# Editing an antibody Fv against HET-E-1

The starting antibody covers a stretch of strands and loops on vegetative incompatibility protein HET-E-1 from Ceratocystis lukuohia. The heavy chain meets an acidic turn, while the light chain lies against an aromatic and aliphatic patch. All structures and effects here are predicted, and none is measured.

Target: MPPQTWLSKEEETKRHQAEVENTLPGTLVAYSDGSKDASGNAGAGWAIIEDGATREVYHIALGKWMEVADADAVGALEATKRATACEGAREIRLCLDNRGVVDRLRNAATKNSTSEESVDETRRILKVWADKTPGRLARVL

Starting Fv: VH: EVQLQQSGAELVKPGASVKLSCTSSGFTSIRSSFQWVKQRPEEGLEWIGRILLSSGDTKYDPKFQGKATITVDTSSNTAYLQLNSLTSEDTALYYCTRSSASIPAGFGYWGQGTLVTVSA VL: DIQMTQSPASLSASVGETVTITCRASGNIIRLLSWFQQKQGKSPQLLVYSASNLADGVPSRFSGSGSGTQYSLKINSLQPEDFGTYYCQHGASPPYTFGGGTKLEIK

The two are predicted to dock like this:
Amino acid sequence: MPPQTWLSKEEETKRHQAEVENTLPGTLVAYSDGSKDASGNAGAGWAIIEDGATREVYHIALGKWMEVADADAVGALEATKRATACEGAREIRLCLDNRGVVDRLRNAATKNSTSEESVDETRRILKVWADKTPGRLARVL
Amino acid sequence: EVQLQQSGAELVKPGASVKLSCTSSGFTSIRSSFQWVKQRPEEGLEWIGRILLSSGDTKYDPKFQGKATITVDTSSNTAYLQLNSLTSEDTALYYCTRSSASIPAGFGYWGQGTLVTVSA
Amino acid sequence: DIQMTQSPASLSASVGETVTITCRASGNIIRLLSWFQQKQGKSPQLLVYSASNLADGVPSRFSGSGSGTQYSLKINSLQPEDFGTYYCQHGASPPYTFGGGTKLEIK
């Protein structure tokens, strides 16, 4: 909290207006989840959440040869693509239920073992997006 | 501490309209949404609709299209629910609730409820 | 629109017992499901969000689980203050419908 010593009403208003970029879509939460049905069909779903409520929900089918952890990684990638395409977003929070995928996304120094293309691409997209505009933040949770 | 204070009880006649309010205090995040929930006496919870604060986007349950209008005044941190063409089926307790930016699709803050009684 | 089927509608149990309440969604809600407790004459309170995460201040005897279309709330070692009505709500796509509720009565 900044010290408030003696700003005029006009100056306080301008400061609040600069802080209130909330007239644009601000923080987007991209939530994704991979799954497998009883027949072994893998899929991923993702949601774009704004102001704590869903705006958009999507699903895709991924076939029978994909493990749930891989579906989680594909879901994270697709959610990231969608979230970074939203104009006006200042912060993206990628929320995942798979700790392995979260840990890999957070740790840029970890050596990839194999076939982690979705995680690597997600990290790249988030970095490109964040670097394009001062003040953007990307977080993985 | 976060508080949602709703306007007082309403006693209204059939055919009238009413506008309920819900004022937030104690929020440090400006990034949230309001939703309104109906509860008739001895009945469950019904979702009416929600408004996103950053965009003004609204969504309603089809049962409430045309019945309910949700608006917000962000300068006063106040959400509104207007109910039109009231009938006895609109007699209920109306809750406002507000999301937390850190909880995906979670509405953790609830007002005390406003009772609307529609009586001839 | 996604419909939520909550069961049982009512339940009687003794202090110290473990109970489970279920909600089934008519479509995949990708774990965007919340559980609420409503005590008589009070506003609902959030217990669980995102299917399995406890809200702040909620005792650890509560736990949520589930995925896809099937979800459960479990209350271990039931306490007298746990009586009331429980609701699930999905947050996947508007309308964010509630389950029909489960009235929990303590013997």

Numbering is sequential along each chain. Antibody residues are marked heavy or light, and unmarked residues are the target's.

## 1. Heavy S33N/heavy S54I/light Y96F

Heavy S33 hydrogen-bonds to D51, heavy S54 to E50 and D51, and light Y96 to T54. With the edits, predicted binding holds steady. Heavy N33 keeps a bond to the D51 backbone, heavy I54 grazes D51, and light F96 rests against T54. New packing on A47, D51 and A53 may offset the lost bonds. The starting design stays.

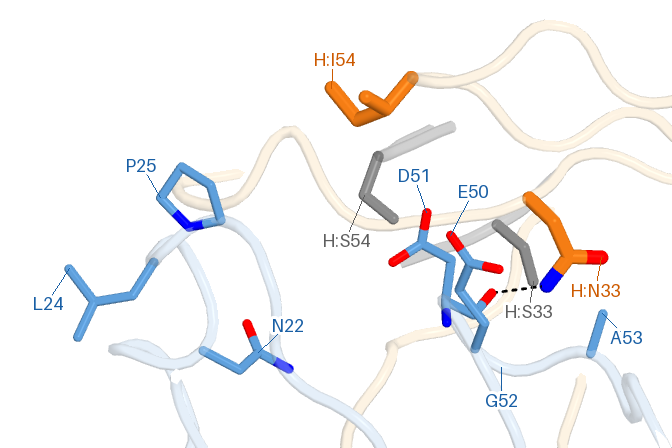
Heavy S33N/heavy S54I near E50, D51 and G52, with old side chains gray, new ones orange and target residues blue. Throughout, dashed lines are the polar contacts of just the one model drawn; only those that persist from model to model count as bonds in the text.

## 2. Light L32Y/light G91W

Light L32 lies against Y31, and the backbone of light G91 bonds to T54. Relative to the best design so far, this mutant is a far poorer binder in the model. It has no reliable placement, possibly because the larger rings crowd the interface.

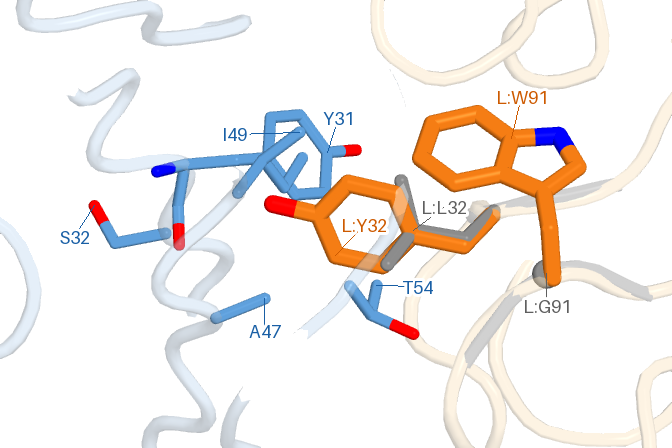
Light L32Y/light G91W overlaid on the earlier pose, near Y31, I49 and T54.

## 3. Heavy R50Y/light I30K/light G91S

Heavy R50 and light G91 hydrogen-bond to T54, while light I30 nestles against Y31, G45, W46 and V57. Predicted affinity worsens sharply, and the model cannot settle on a pose. Lysine may suit that largely nonpolar patch poorly, though any of the edits could be responsible.

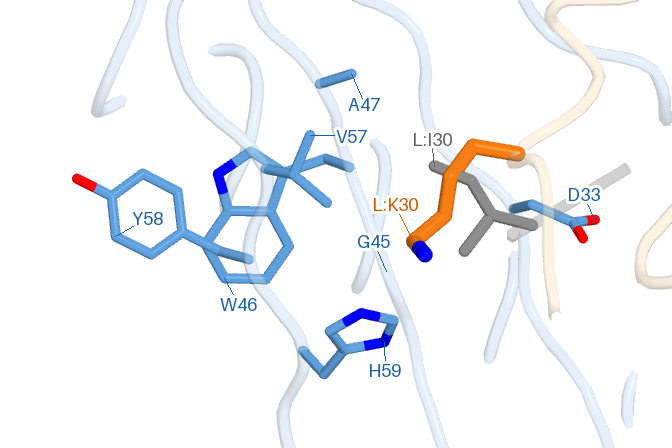
Light I30K near G45, W46 and V57.

## 4. Heavy L53I/light I30Y/light A92N

The backbones of heavy L53 and light A92 bond to D51 and T54 respectively, and light I30 occupies the W46 patch. This mutant is predicted to bind much more weakly than the best design so far. Its pose is uncertain, so contacts offer no explanation.

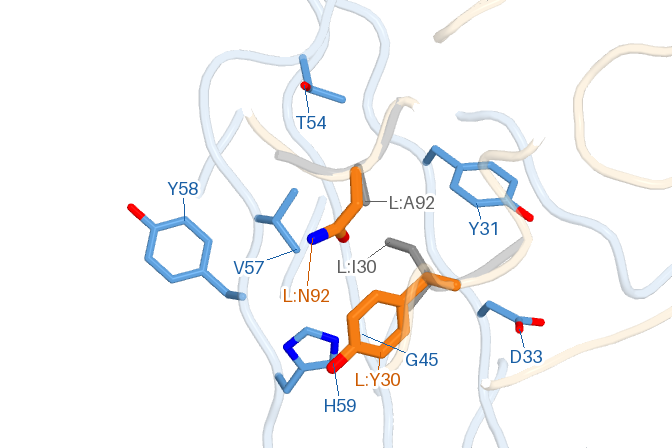
Light I30Y/light A92N overlaid on the earlier pose, near Y31, T54 and V57.

## 5. Heavy R31L/heavy S33H/heavy S55K

Heavy R31 hydrogen-bonds to T27, heavy S33 bonds to D51, and heavy S55 brushes E50 and D51. The computed effect on binding is negative. No dependable pose emerges, although histidine could be too bulky so near the D51 backbone.

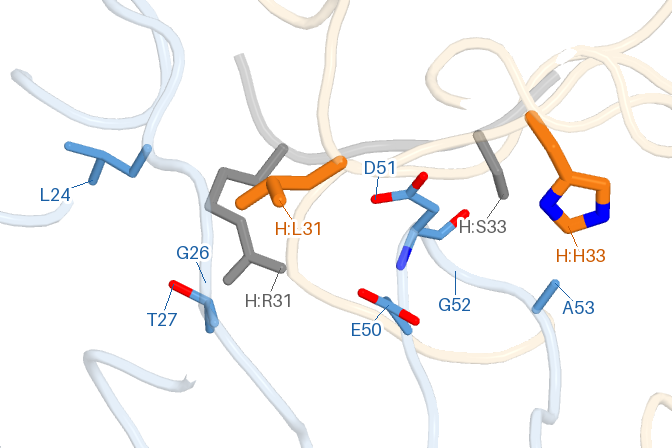
Heavy R31L/heavy S33H near T27 and D51.

## 6. Heavy R31L/heavy A105Y/light G91L

Heavy R31 holds T27, heavy A105 pairs backbones with G52, and light G91 bonds to T54. The combination appears highly detrimental to predicted binding and leaves the pose unresolved. Every mutant that enlarges light G91 has fared badly, suggesting little room there, but each carries other edits.

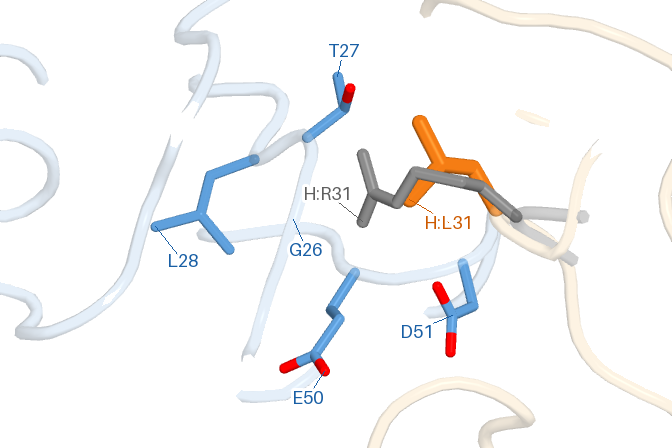
Heavy R31L overlaid on the earlier pose, near G26, T27 and D51.

## 7. Heavy I30R/heavy R50S/light R31N

Heavy I30 has no lasting contact, heavy R50 bonds to the T54 backbone, and light R31 forms a salt bridge with D97. Binding holds steady, per model. Heavy R30 skims E21 and N22, heavy S50 loses touch, and light N31 only grazes D33 and D97. New backbone bonds from CDR-H3 to G52 and Y31 may compensate. The starting design stays.

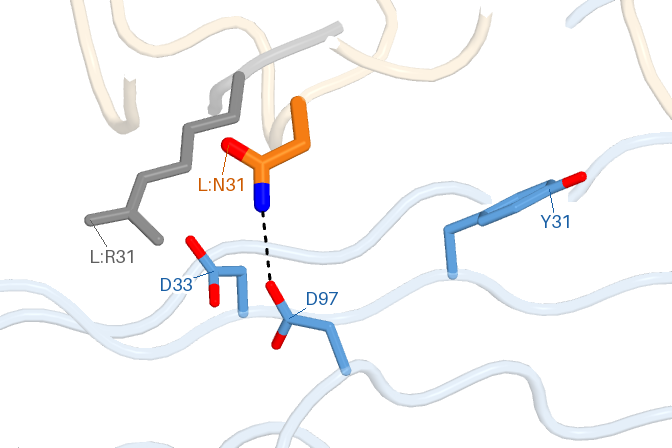
Light R31N near Y31, D33 and D97.

## 8. Heavy R31P

Heavy R31 lies against T27 and hydrogen-bonds to it. The mutant is computed to be about as good a binder as the best design so far. Proline rests on T23 instead, so the T27 bonds seem dispensable in this pose. The edit is not kept.

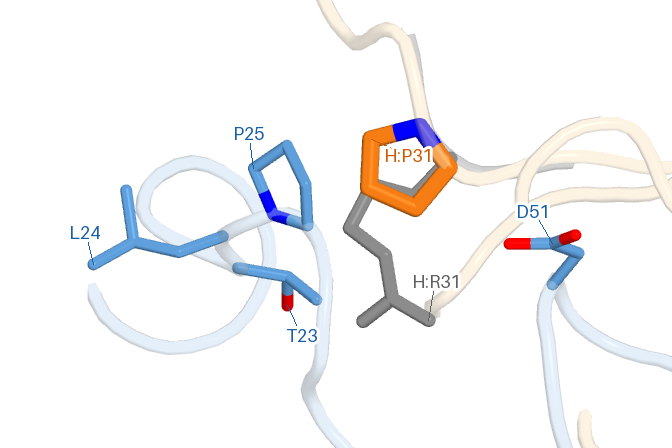
Heavy R31P near T23, P25 and D51, with the old binder overlaid on the new pose.

## 9. Heavy S54R/heavy A101Q/light R31Y

Heavy S54 hydrogen-bonds to E50 and D51, heavy A101 brushes V29, and light R31 pairs with D97. Predicted affinity improves, and all three edits are carried forward.

The pose shifts. Heavy R54 forms salt bridges with E50 and D51, and heavy Q101 reaches the backbone of P25 and T27. Light Y31 lies against Y31 while hydrogen-bonding to D33 and D97. Each plausibly helps: a positive charge for the acidic turn, an amide for exposed backbone, and a ring that both packs and bonds. Their shares cannot be separated.

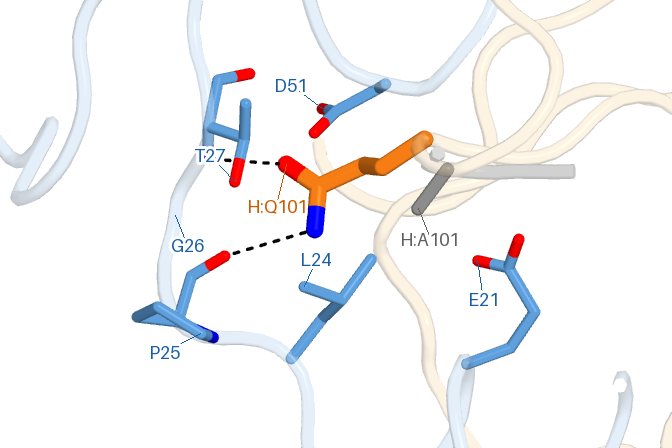
Heavy A101Q near P25, G26 and T27, with the old binder overlaid on the new pose.

## 10. Heavy R54K/heavy A105L

Heavy R54 bridges E50 and D51, and heavy A105 pairs with the G52 backbone. This mutant is predicted to bind more weakly than the best design so far. In a shifted pose, heavy K54 only grazes D51 and heavy L105 loses the backbone bond. Lysine may fail to span both acids as arginine's broad tip does, or leucine may push the loop away.

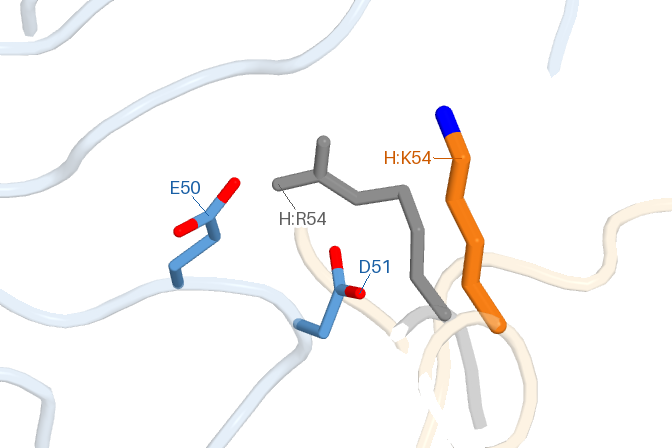
Heavy R54K near E50 and D51.

## 11. Light A92H

Light A92, in CDR-L3, bonds to T54 through its backbone. The modelled effect on binding is positive, and the edit is kept. Histidine preserves that bond and adds packing against V57. The ring probably covers strand surface that alanine cannot reach, outweighing a lost bond between heavy S99 and G52.

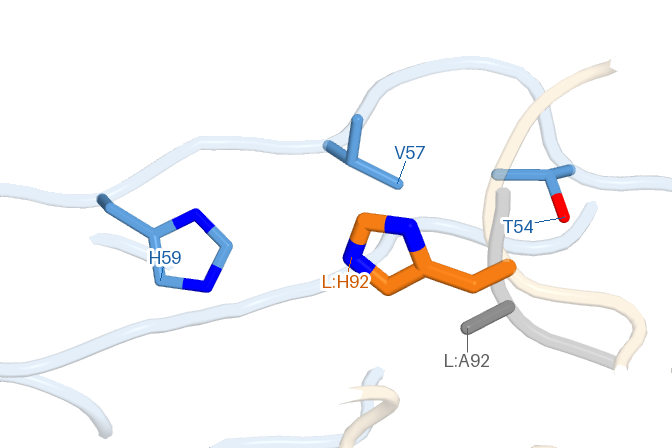
Light A92H near T54, V57 and H59.

## 12. Heavy S102G/light Y31S

Heavy S102 now touches R15 and hydrogen-bonds to E19 on a helix. Light Y31 contacts W6, Y31, D33 and D97. The pair appears very damaging to predicted binding. Both smaller residues keep only glancing contacts, the pose moves, and heavy Q101 loses its bonds to P25 and T27. Removing anchors on both chains likely explains the drop.

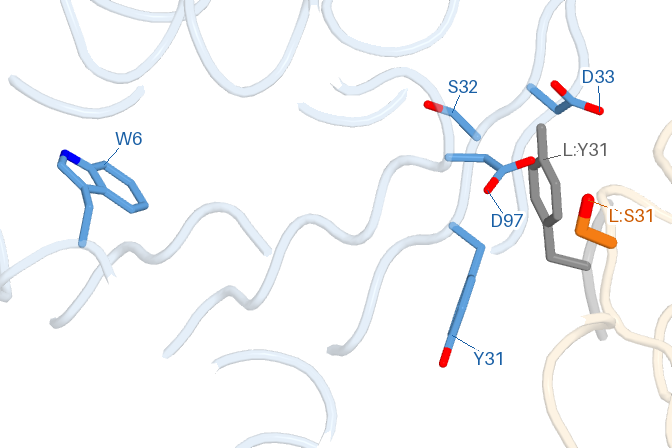
Light Y31S near W6, Y31, D33 and D97.

## 13. Heavy R54S/light H92V

Heavy R54 pairs with E50 and D51, while light H92 touches T54 and V57. Binding drops steeply, per model. Light V92 retains both contacts, and heavy S54 trades salt bridges for hydrogen bonds as the pose shifts. The lost charge is a likely cause, though valine may contribute.

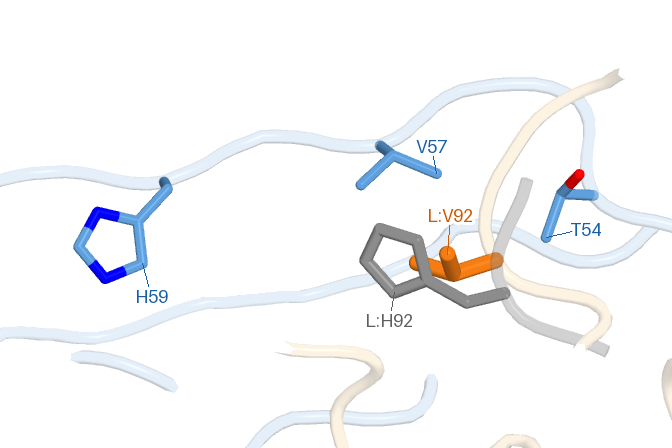
Light H92V near T54, V57 and H59.

## 14. Heavy S102G/light I30T/light N53Y

Heavy S102 holds E19, light I30 lies against Y31, S32, G45 and W46, and light N53 skims T5, W6 and E12. Relative to the best design so far, the mutant is predicted to be a much poorer binder. The pose moves, heavy G102 and light Y53 make no lasting contact, and light T30 only brushes its patch. Losing the E19 bonds, as in mutant 12, may matter alongside the looser packing.

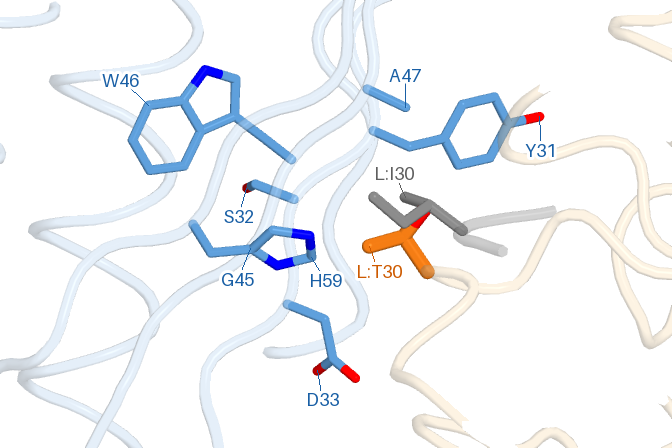
Light I30T near Y31, G45 and W46.

## 15. Heavy R31P/light L54S

Heavy R31 now touches G26 and forms a salt bridge with D51, while light L54 grazes E12. Computed affinity worsens greatly. Proline again sits on T23, light S54 is out of contact, and the shifted pose breaks the bridge from heavy R54 to E50. Proline was tolerated in mutant 8, so the arginine may matter more since pairing with D51, but the light edit could also be responsible.

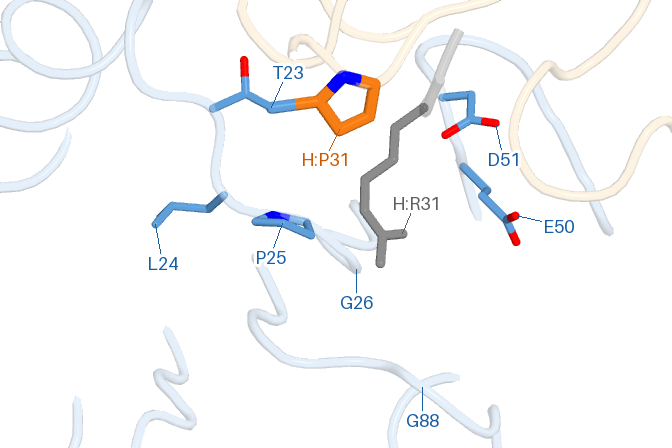
Heavy R31P near T23, G26 and D51.

## 16. Light S50T/light S52G

In CDR-L2, light S50 touches and hydrogen-bonds to Y31, and light S52 skims P3, Q4 and T5. This mutant is predicted to bind more strongly than the best design so far, and both edits are kept. Light T50 holds Y31 and adds a bond to T5, while light G52 grazes P2. Heavy P104 gains packing on W6 and I49, and light Y31 on P2. Together the edits may let the target's N-terminus settle closer.

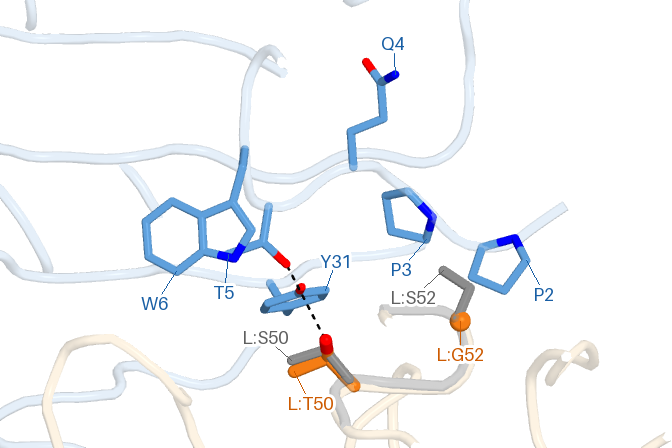
Light S50T/light S52G near P2, T5 and Y31.

## What the predictions favor

The best design overall is mutant 16, carrying heavy S54R/heavy A101Q/light R31Y/light S50T/light S52G/light A92H. It has a confidently modelled interface and is predicted to bind far better than the start.

Final Fv: VH: EVQLQQSGAELVKPGASVKLSCTSSGFTSIRSSFQWVKQRPEEGLEWIGRILLRSGDTKYDPKFQGKATITVDTSSNTAYLQLNSLTSEDTALYYCTRSSQSIPAGFGYWGQGTLVTVSA VL: DIQMTQSPASLSASVGETVTITCRASGNIIYLLSWFQQKQGKSPQLLVYTAGNLADGVPSRFSGSGSGTQYSLKINSLQPEDFGTYYCQHGHSPPYTFGGGTKLEIK

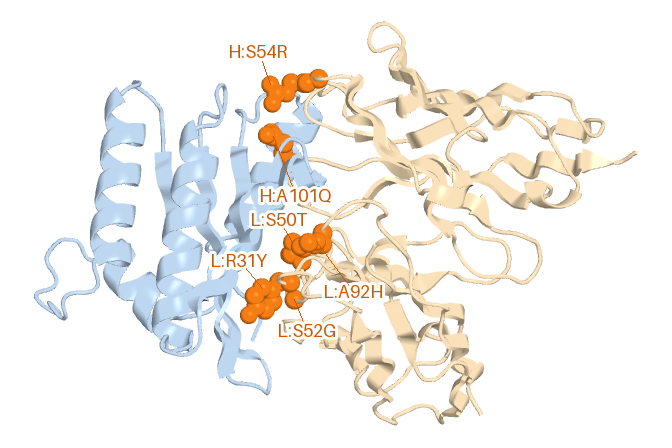
The final complex, with the target pale blue, the binder pale orange and changed side chains as orange spheres.

On the heavy chain, the predictions favor arginine at 54 for E50 and D51, with heavy R31 nearby. They also favor polar CDR-H3 side chains: heavy Q101 for the P25 and T27 backbone, and heavy S102 for H16 and E19.

On the light chain, they favor nonpolar I30 and L32 around the target's Y31, and a tyrosine at light 31 that reaches D97. Light T50 offers a hydroxyl to T5 and Y31, and light H92 covers V57.

Avoid enlarging light G91 or heavy A105, replacing light I30, or trimming the side chains that hold E19, D51 and D97 in the final pose. These cautions come from combined edits, so the evidence against any single one is indirect.